A binder facing a helical surface crowded with acidic side chains has a chemical problem: covering those charges strips away water, and new interactions must repay the cost. Here such a surface, which also bears neutral polar and nonpolar groups, belongs to a hemerythrin domain-containing protein from Betaproteobacteria. The binder is an antibody Fv.

Target sequence: MRPLLQPVAPSIDDPIELLQACHDKVRRFAGLTLRLRAHLAERGPDAEAQEAARSILRYFDMAAPLHHDDEDRDLFPALRSLAQPELTNCIDELQAQHESLGHLWQALRPWLSATAEGQACPPPAEVDEFAVAYPAHAAREEAEIYPAAAQLSAAQLRQISDAMVRRRTPD

Starting design: VH: QVQLVQSGAEVKKPGASVKVSCKAFGYVFIFYLIHWVRQAPGQGLEWVGWIHPLLGETKYAQKFQGRVTMTRDTSISTAYMELSRLRSDDTAVYYCARGPQKKARYRLDVWGQGTMVTVSS VL: DIQMTQSPSSVSASVGDRVTIACRASQDISNYLNWYQQRPGKAPQLLIYAAKYLASGVPSRFSGSGSGTDFTLTINSLQPEDFATYYCQQMYESPFTFGGGTKLEIK

Folding the sequences together gives this model.
Amino acid sequence: MRPLLQPVAPSIDDPIELLQACHDKVRRFAGLTLRLRAHLAERGPDAEAQEAARSILRYFDMAAPLHHDDEDRDLFPALRSLAQPELTNCIDELQAQHESLGHLWQALRPWLSATAEGQACPPPAEVDEFAVAYPAHAAREEAEIYPAAAQLSAAQLRQISDAMVRRRTPD
Amino acid sequence: QVQLVQSGAEVKKPGASVKVSCKAFGYVFIFYLIHWVRQAPGQGLEWVGWIHPLLGETKYAQKFQGRVTMTRDTSISTAYMELSRLRSDDTAVYYCARGPQKKARYRLDVWGQGTMVTVSS
Amino acid sequence: DIQMTQSPSSVSASVGDRVTIACRASQDISNYLNWYQQRPGKAPQLLIYAAKYLASGVPSRFSGSGSGTDFTLTINSLQPEDFATYYCQQMYESPFTFGGGTKLEIK
Repeated sequence: MRPLLQPVAPSIDDPIELLQACHDKVRRFAGLTLRLRAHLAERGPDAEAQEAARSILRYFDMAAPLHHDDEDRDLFPALRSLAQPELTNCIDELQAQHESLGHLWQALRPWLSATAEGQACPPPAEVDEFAVAYPAHAAREEAEIYPAAAQLSAAQLRQISDAMVRRRTPD
Repeated sequence: QVQLVQSGAEVKKPGASVKVSCKAFGYVFIFYLIHWVRQAPGQGLEWVGWIHPLLGETKYAQKFQGRVTMTRDTSISTAYMELSRLRSDDTAVYYCARGPQKKARYRLDVWGQGTMVTVSS
Repeated sequence: DIQMTQSPSSVSASVGDRVTIACRASQDISNYLNWYQQRPGKAPQLLIYAAKYLASGVPSRFSGSGSGTDFTLTINSLQPEDFATYYCQQMYESPFTFGGGTKLEIK
């Protein structure tokens, strides 16, 4: 797994900026599910549809769970330590949303897998909900959660950064 | 703005059924539970149950088990409560209310305007 | 079912007064207690959750306290808009029962 000559990765200086940057990909790939559905209705599962399905699968099977783990295991516990009731409520709601988004993804996944293999498969009704819910979730984190990270200590931010690096590093 | 808008008043005879709707605006419907609470005229509040809009899972107060059915249509962000075999003591205002999905944070933070259901012979 | 007992059932008070409303649960419900305000002809509105935390937009003259079985809502310096009926609700276990209500009337 690990490349033999990979350079030493730099530390993450601003874990919040990295989390925010992942949200651009979330919005792009969630929007792509709608465009893929429209494409399939018009042209069927051609090579372009197959590649779109594969890219959506790669993102939500692999990258999105890491992003939610960064939040659920590291960022949110640090923010809870600030002991602010409205922030804590928001964190609770967002963690529950990670579960709901996971359920929506599992509903989409068979359709995307079939499409990636060039097979006709009716899109599930959950595509509309997925395409709305994910960007709304990301936007709420950007508006109500990430600004609170300015209250975290440098040590807390380093712990989050180190955990993010560790999570992506093979053993 | 976040709001819940309910269907209009109903007059029913004993033994009939009623179905009340609750349409959500201004938030992602599947991220919150929808609770139903009723209030008989001049009386207090009584919890009827909740539905999880994504999963379709329900929980009912035992008193209503077997007579109440809660459903939803996520495509129009709408929850429904149906109460069957109506009796005169089912006469009440029926409210829908939204709440978080985590037990430790359960609360009813947005309420519909209420739907008066009158059961008379 | 968990029984919720509110007292008093009604109270008359003047603008500027301090009022205390009690709510007692028939068993330990930790801090899973909410308070709601209901004005005549209107739906209830969330006032306090988890026994002591103010809901968004609720004035600081409202406060909640207690845990376990005994809970209190306090209104400092009553305002004209505070004359309403107040309900407690436990959300520890279903059915999520309400207290009988406390009607606060202007004197």

All structures and outcomes here are computational estimates, and none has been measured. Residues are numbered sequentially along each chain, without an antibody numbering scheme.

## Design 1

Problem: Heavy-chain L54 in CDR-H2 rests against target S100, H103 and L104, and heavy-chain K102 in CDR-H3 against target A96. What do L54V and K102Y do together?

Solution: The design greatly underperforms the start in silico. No reliable binding arrangement emerges, so contacts cannot show which change is responsible. The start remains the running best.

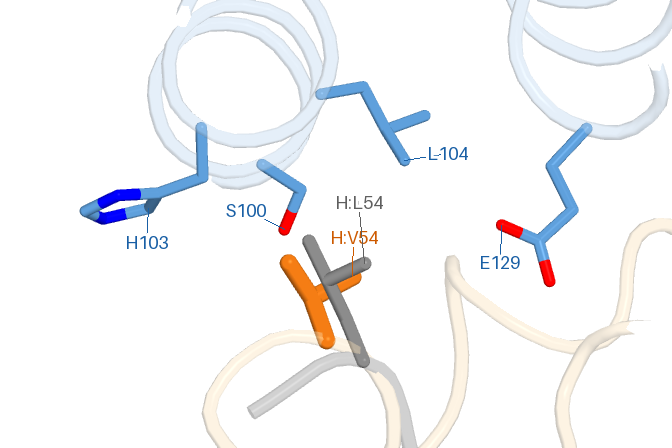
Heavy-chain L54V, with the old side chain gray, the new one orange, and target S100, H103, L104 and E129 blue. Dashes in these pictures mark polar contacts in a single prediction; the text follows the consensus of the predictions, so the two can differ.

## Design 2

Problem: Heavy-chain Q101 in CDR-H3 only grazes target A96 and S100. How does Q101L fare?

Solution: It is predicted to be advantageous and joins the running best. The leucine settles against target A96, whose methyl group probably suits a hydrocarbon better than a polar amide.

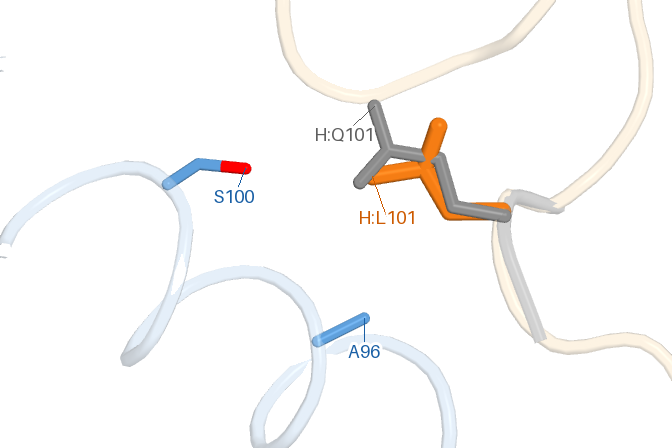
Heavy-chain Q101L beside target A96 and S100.

## Design 3

Problem: Neither heavy-chain Y106 in CDR-H3 nor light-chain F96 in CDR-L3 touches the target consistently. What follows from Y106A with F96Y?

Solution: The pair outperforms the running best in silico, and both changes carry forward. Neither new residue engages the target, so contacts leave the gain unexplained.

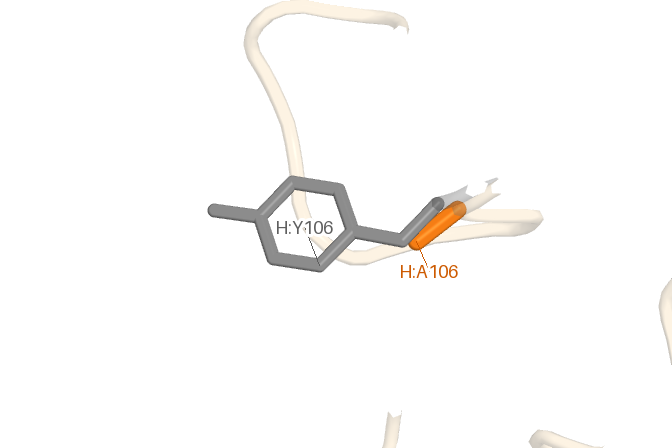
Heavy-chain Y106A, with no target residue near enough to draw.

## Design 4

Problem: Heavy-chain L101 lies against target A96, while heavy-chain A106 has no regular partner. What if L101Q and A106Y restore the original residues?

Solution: The reversal is predicted to be damaging and is dropped. Heavy-chain Q101 hydrogen-bonds to target S100 and Y106 stays unengaged, while heavy-chain Y32 loses its hydrogen bond to target E93. Design 2 suggests that giving up the leucine's packing is part of the cost.

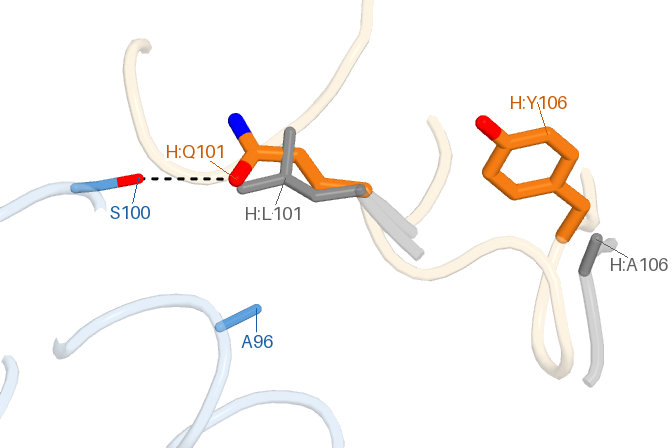
Heavy-chain L101Q and A106Y, with target A96 and S100.

## Design 5

Problem: At those same heavy-chain positions, one touching target A96 and one free of the target, how do L101K and A106Y compare?

Solution: They underperform the running best in silico by a wide margin. The lysine merely brushes target A96, E99 and S100. Heavy-chain R105 gains packing with target D92, but heavy-chain L55 leaves target H103, and heavy-chain K102 loses the salt bridge it makes to target E99 in the running best. Only position 101 differs from design 4, so lysine seems even less suitable there than glutamine.

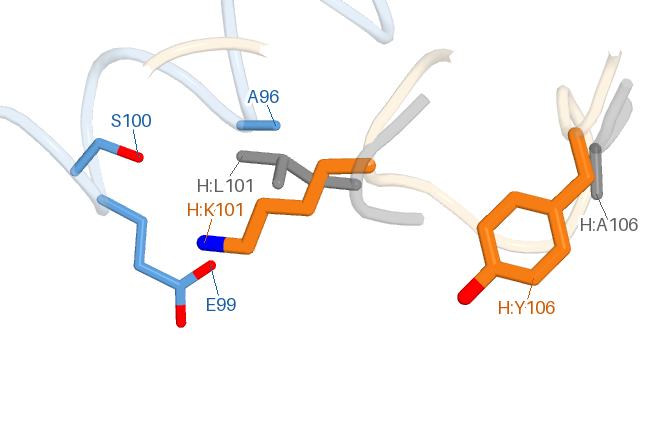
Heavy-chain L101K and A106Y, with target A96, E99 and S100.

## Design 6

Problem: Heavy-chain L55 in CDR-H2 leans on target H103, and heavy-chain R107 in CDR-H3 forms a salt bridge with target E93. What happens with L55D and R107P?

Solution: The combination is predicted to be severely damaging. Both positions disengage, and heavy-chain Y32, K102 and R105 lose polar links to target E93, E99 and N89, respectively. A more negative binder may suit this acidic surface poorly, and proline may distort the loop, but these effects cannot be separated.

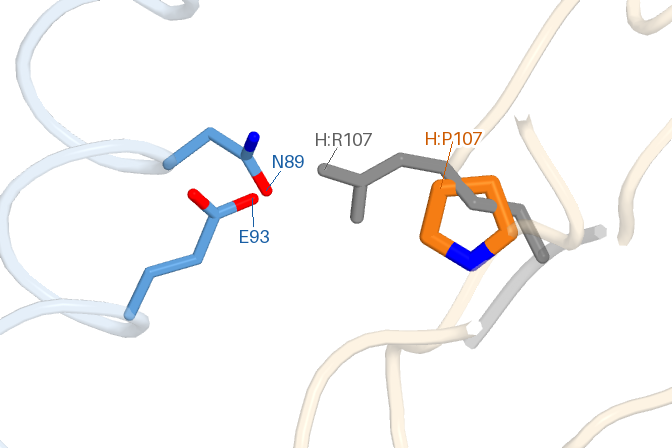
Heavy-chain R107P near target N89 and E93.

## Design 7

Problem: Light-chain I29 in CDR-L1 makes no lasting target contact. Does I29V matter?

Solution: It is predicted to be tolerated, with no clear gain, so the running best stands. Valine also stays off the target, and the missing carbon probably matters little.

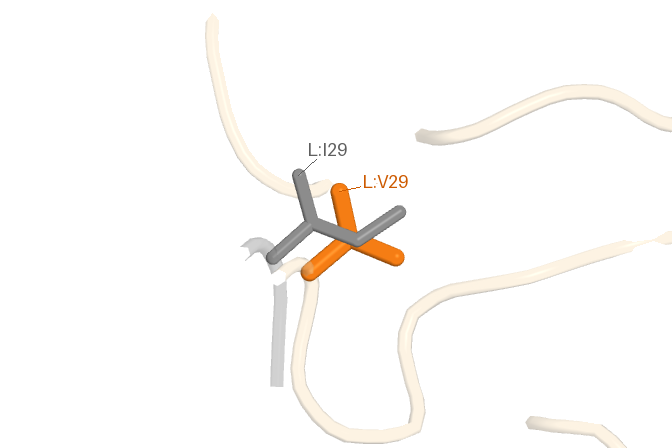
Light-chain I29V, with no target residue close enough to show.

## Design 8

Problem: Light-chain A55 in CDR-L2 also lacks a stable target partner. What does the added bulk of A55Y do?

Solution: The design roughly matches the running best in silico and is not adopted. Tyrosine finds no partner either, which may explain the indifference.

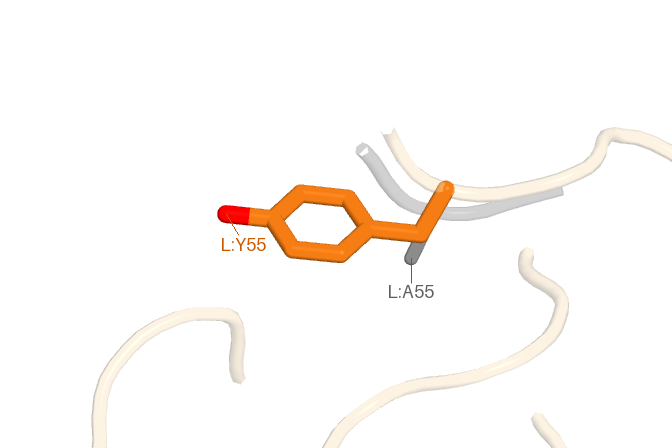
Light-chain A55Y, with no target residue within drawing range.

## Design 9

Problem: Heavy-chain K102 lies along target A96 and pairs its charge with target E99. How does K102I perform?

Solution: It underperforms heavily in silico. Isoleucine sits against target D92 and E93 instead. Heavy-chain Y32 loses its hydrogen bond to target E93, heavy-chain L101 leaves target A96, and heavy-chain R105 trades its hydrogen bond to target N89 for packing. Lysine probably fits because it offers both a hydrocarbon stem and a positive tip, whereas isoleucine cannot compensate the acids it covers.

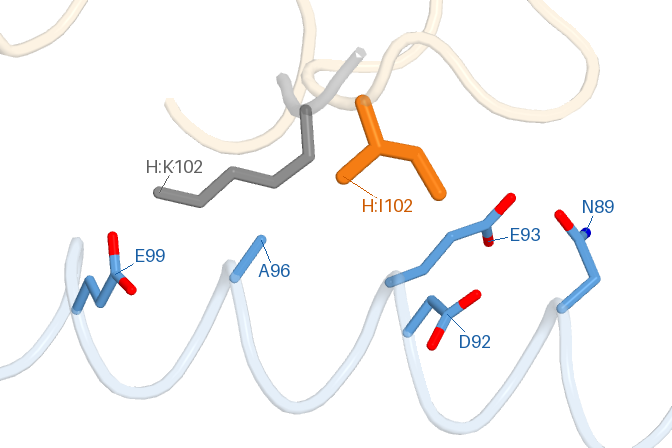
Heavy-chain K102I among target N89, D92, E93, A96 and E99.

## Design 10

Problem: Heavy-chain L55 contacts target H103, with target E99 nearby. What comes of L55K?

Solution: This change is predicted to be damaging, and leucine stays. The lysine holds on to neither target residue, so it apparently gives up useful packing without earning a salt bridge.

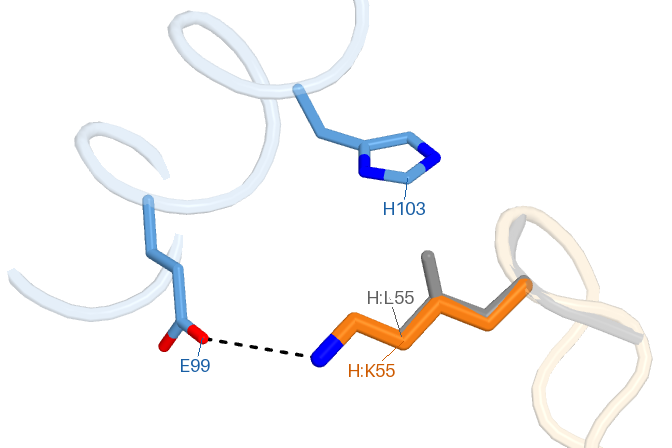
Heavy-chain L55K near target E99 and H103.

## Design 11

Problem: Heavy-chain A104 in CDR-H3 skims target D92, and light-chain A55 has no consistent contact. What is the effect of heavy-chain A104E with light-chain A55K?

Solution: The design outperforms the running best in silico and replaces it. The glutamate still only skims target D92, and the lysine gains no partner. Contacts do not explain this result, particularly with an acid placed near another acid, and neither change can take the credit alone.

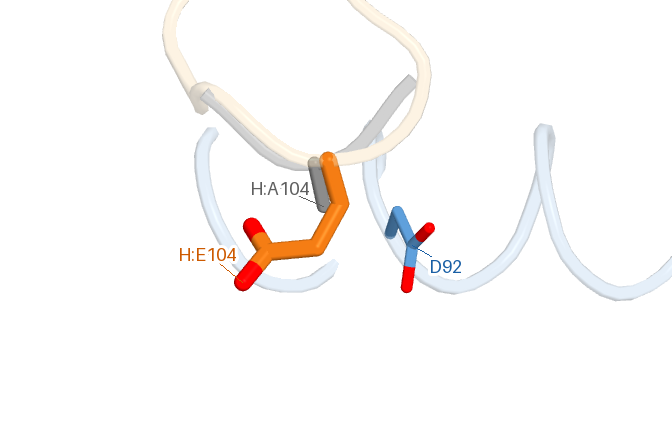
Heavy-chain A104E beside target D92.

## Design 12

Problem: Heavy-chain I30 in CDR-H1 nestles against target L104. How does the interface respond to I30H?

Solution: The change is predicted to be highly damaging. No dependable complex is modelled, but a plausible reason is that a flat, polar imidazole matches the target's leucine less well than an aliphatic chain does.

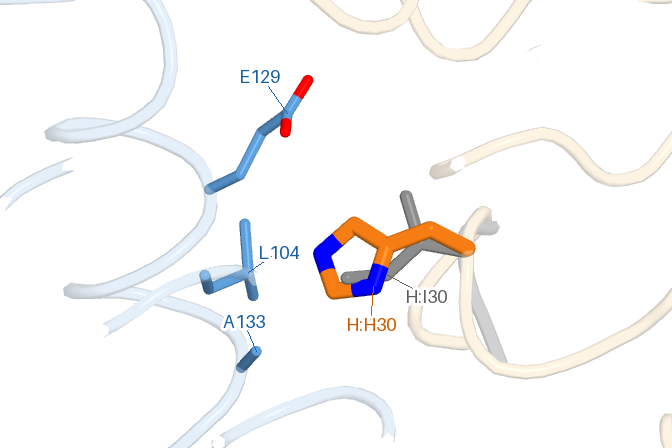
Heavy-chain I30H with target L104, E129 and A133.

## Design 13

Problem: Heavy-chain F31 in CDR-H1 sits among target Q97, S100, L101, A133 and H137, while heavy-chain L55 meets target H103. What do F31W and L55D bring?

Solution: Together they underperform drastically in silico, leaving the binder's placement uncertain. Tryptophan may be too large for the pocket, and aspartate may forfeit the leucine's packing. Either or both could be responsible.

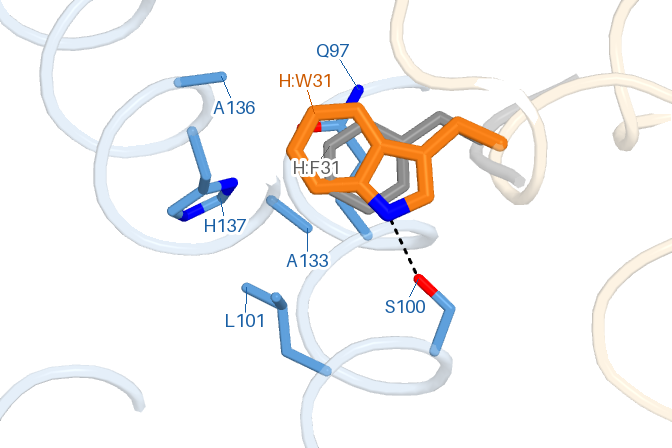
Heavy-chain F31W amid target Q97, S100, L101, A133, A136 and H137.

## Design 14

Problem: Heavy-chain L33 in CDR-H1 has no persistent target contact. Heavy-chain R105 in CDR-H3 hydrogen-bonds to target N89 and forms a salt bridge with D92, but lies near the target's positive R80. How do L33Y and R105S balance out?

Solution: They underperform the running best in silico. Serine hydrogen-bonds to target D92, and tyrosine remains unengaged. The arginine's attractions may outweigh its repulsion, although an indirect cost of L33Y is also possible.

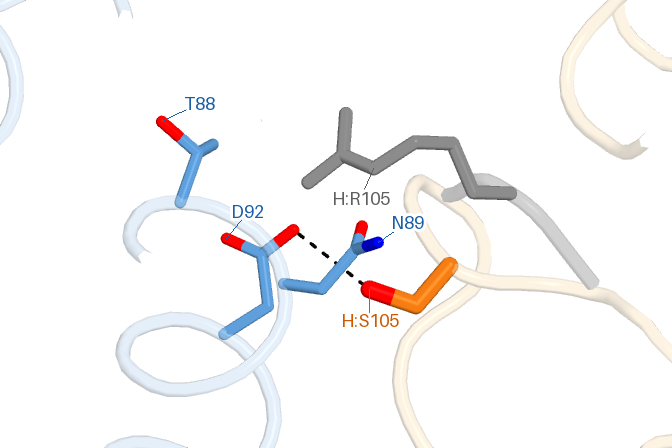
Heavy-chain R105S with target T88, N89 and D92.

## Design 15

Problem: Heavy-chain F31 occupies its pocket by target L101 and H137, and light-chain L54 in CDR-L2 just reaches target E86. What results from heavy-chain F31L with light-chain L54E?

Solution: The pair is predicted to be very damaging, and no trustworthy arrangement is found. Leucine may underfill the space the ring occupies, and glutamate may repel target E86, but neither change is tested alone.

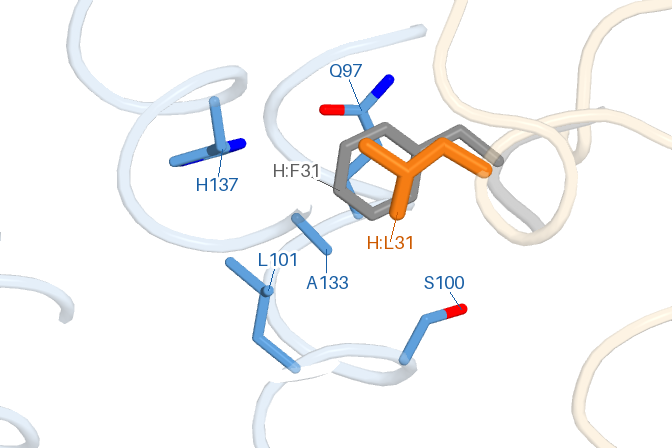
Heavy-chain F31L amid target Q97, S100, L101, A133 and H137.

## Design 16

Problem: Heavy-chain Y32 in CDR-H1 presses on target E93 and hydrogen-bonds to both it and target R140. Light-chain L54 grazes target E86. What about heavy-chain Y32A with light-chain L54Y?

Solution: In silico, this design underperforms the running best. Neither new residue keeps a target contact. Losing the hydrogen bonds of heavy-chain Y32 is a likely cause, though the light-chain change may contribute.

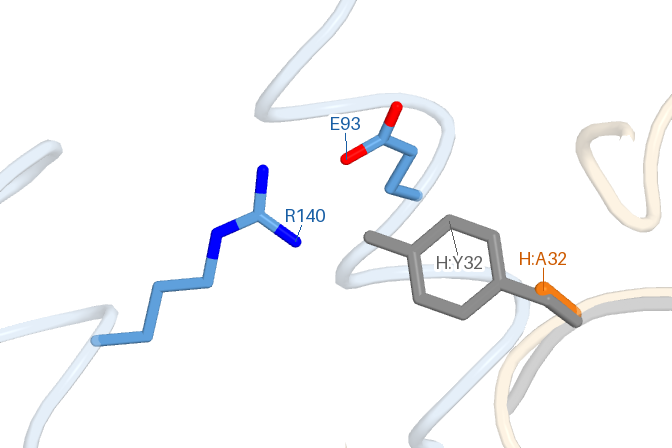
Heavy-chain Y32A near target E93 and R140.

## Design 17

Problem: Heavy-chain Y32 links target E93 and R140, and heavy-chain K102 engages target A96 and E99. Where do Y32N and K102D lead?

Solution: They are predicted to be strongly damaging, with no credible complex to inspect. Asparagine may be too short to replace tyrosine, while aspartate presumably brings repulsion where lysine has an acidic partner.

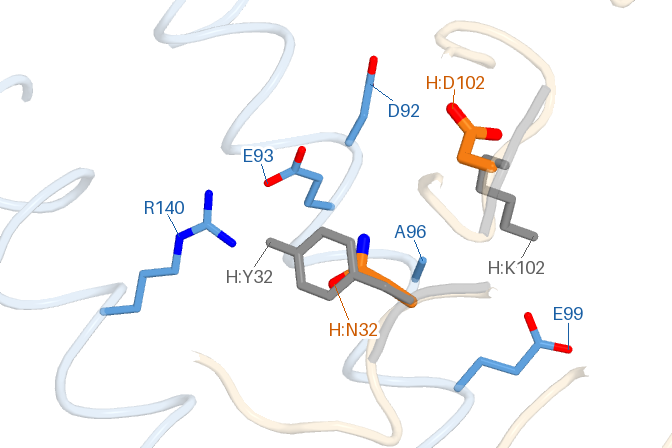
Heavy-chain K102D and Y32N, with target D92, E93, A96, E99 and R140.

## What the predictions favor

The overall best is design 11, which far outperforms the start in silico and has a confidently modelled interface. It carries heavy-chain Q101L, A104E and Y106A, with light-chain A55K and F96Y.

Final design: VH: QVQLVQSGAEVKKPGASVKVSCKAFGYVFIFYLIHWVRQAPGQGLEWVGWIHPLLGETKYAQKFQGRVTMTRDTSISTAYMELSRLRSDDTAVYYCARGPLKKERARLDVWGQGTMVTVSS VL: DIQMTQSPSSVSASVGDRVTIACRASQDISNYLNWYQQRPGKAPQLLIYAAKYLKSGVPSRFSGSGSGTDFTLTINSLQPEDFATYYCQQMYESPYTFGGGTKLEIK

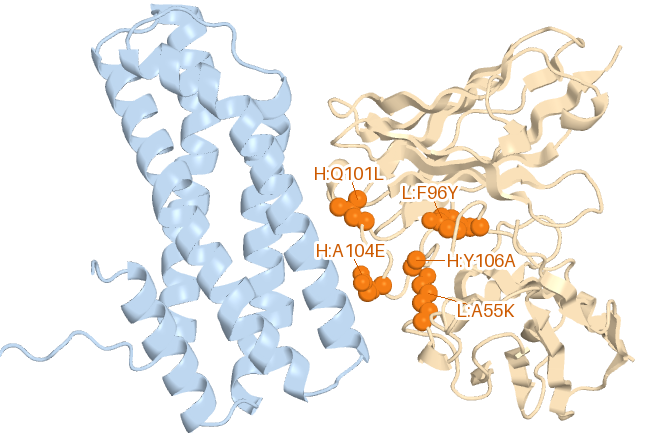
The whole final complex, with the target pale blue, the binder pale orange and side chains that differ from the start as orange spheres.

The predictions favor nonpolar side chains over the less charged part of the site. Heavy-chain F31 fills the pocket formed by target Q97, S100, L101, A133 and H137. Around it, aliphatic heavy-chain residues cover the target: V28 on A133, I30 and L54 on L104, L55 on H103, and L101 on A96. That leucine at heavy-chain 101 is the only gain traced to a single change; the others arrive in pairs and make little or no target contact.

Along the acidic stretch, the predictions favor long, positive side chains, with heavy-chain K102, R105 and R107 meeting target E99, D92 and E93, respectively. They also favor a tyrosine at heavy-chain 32 to hydrogen-bond with target E93 and R140. Light-chain Y49 meets target E86 and N89, light-chain Y53 meets target P85, and heavy-chain T74 meets target E129, though no design tests these three.

The predictions argue against polar or charged replacements at heavy-chain 30, 55 and 101, and against removing the charge at heavy-chain 102. Paired changes also caution, less conclusively, against resizing heavy-chain F31 or shortening heavy-chain L54. Even on this acidic target, positive charge appears most useful where it reaches a partner without displacing good packing.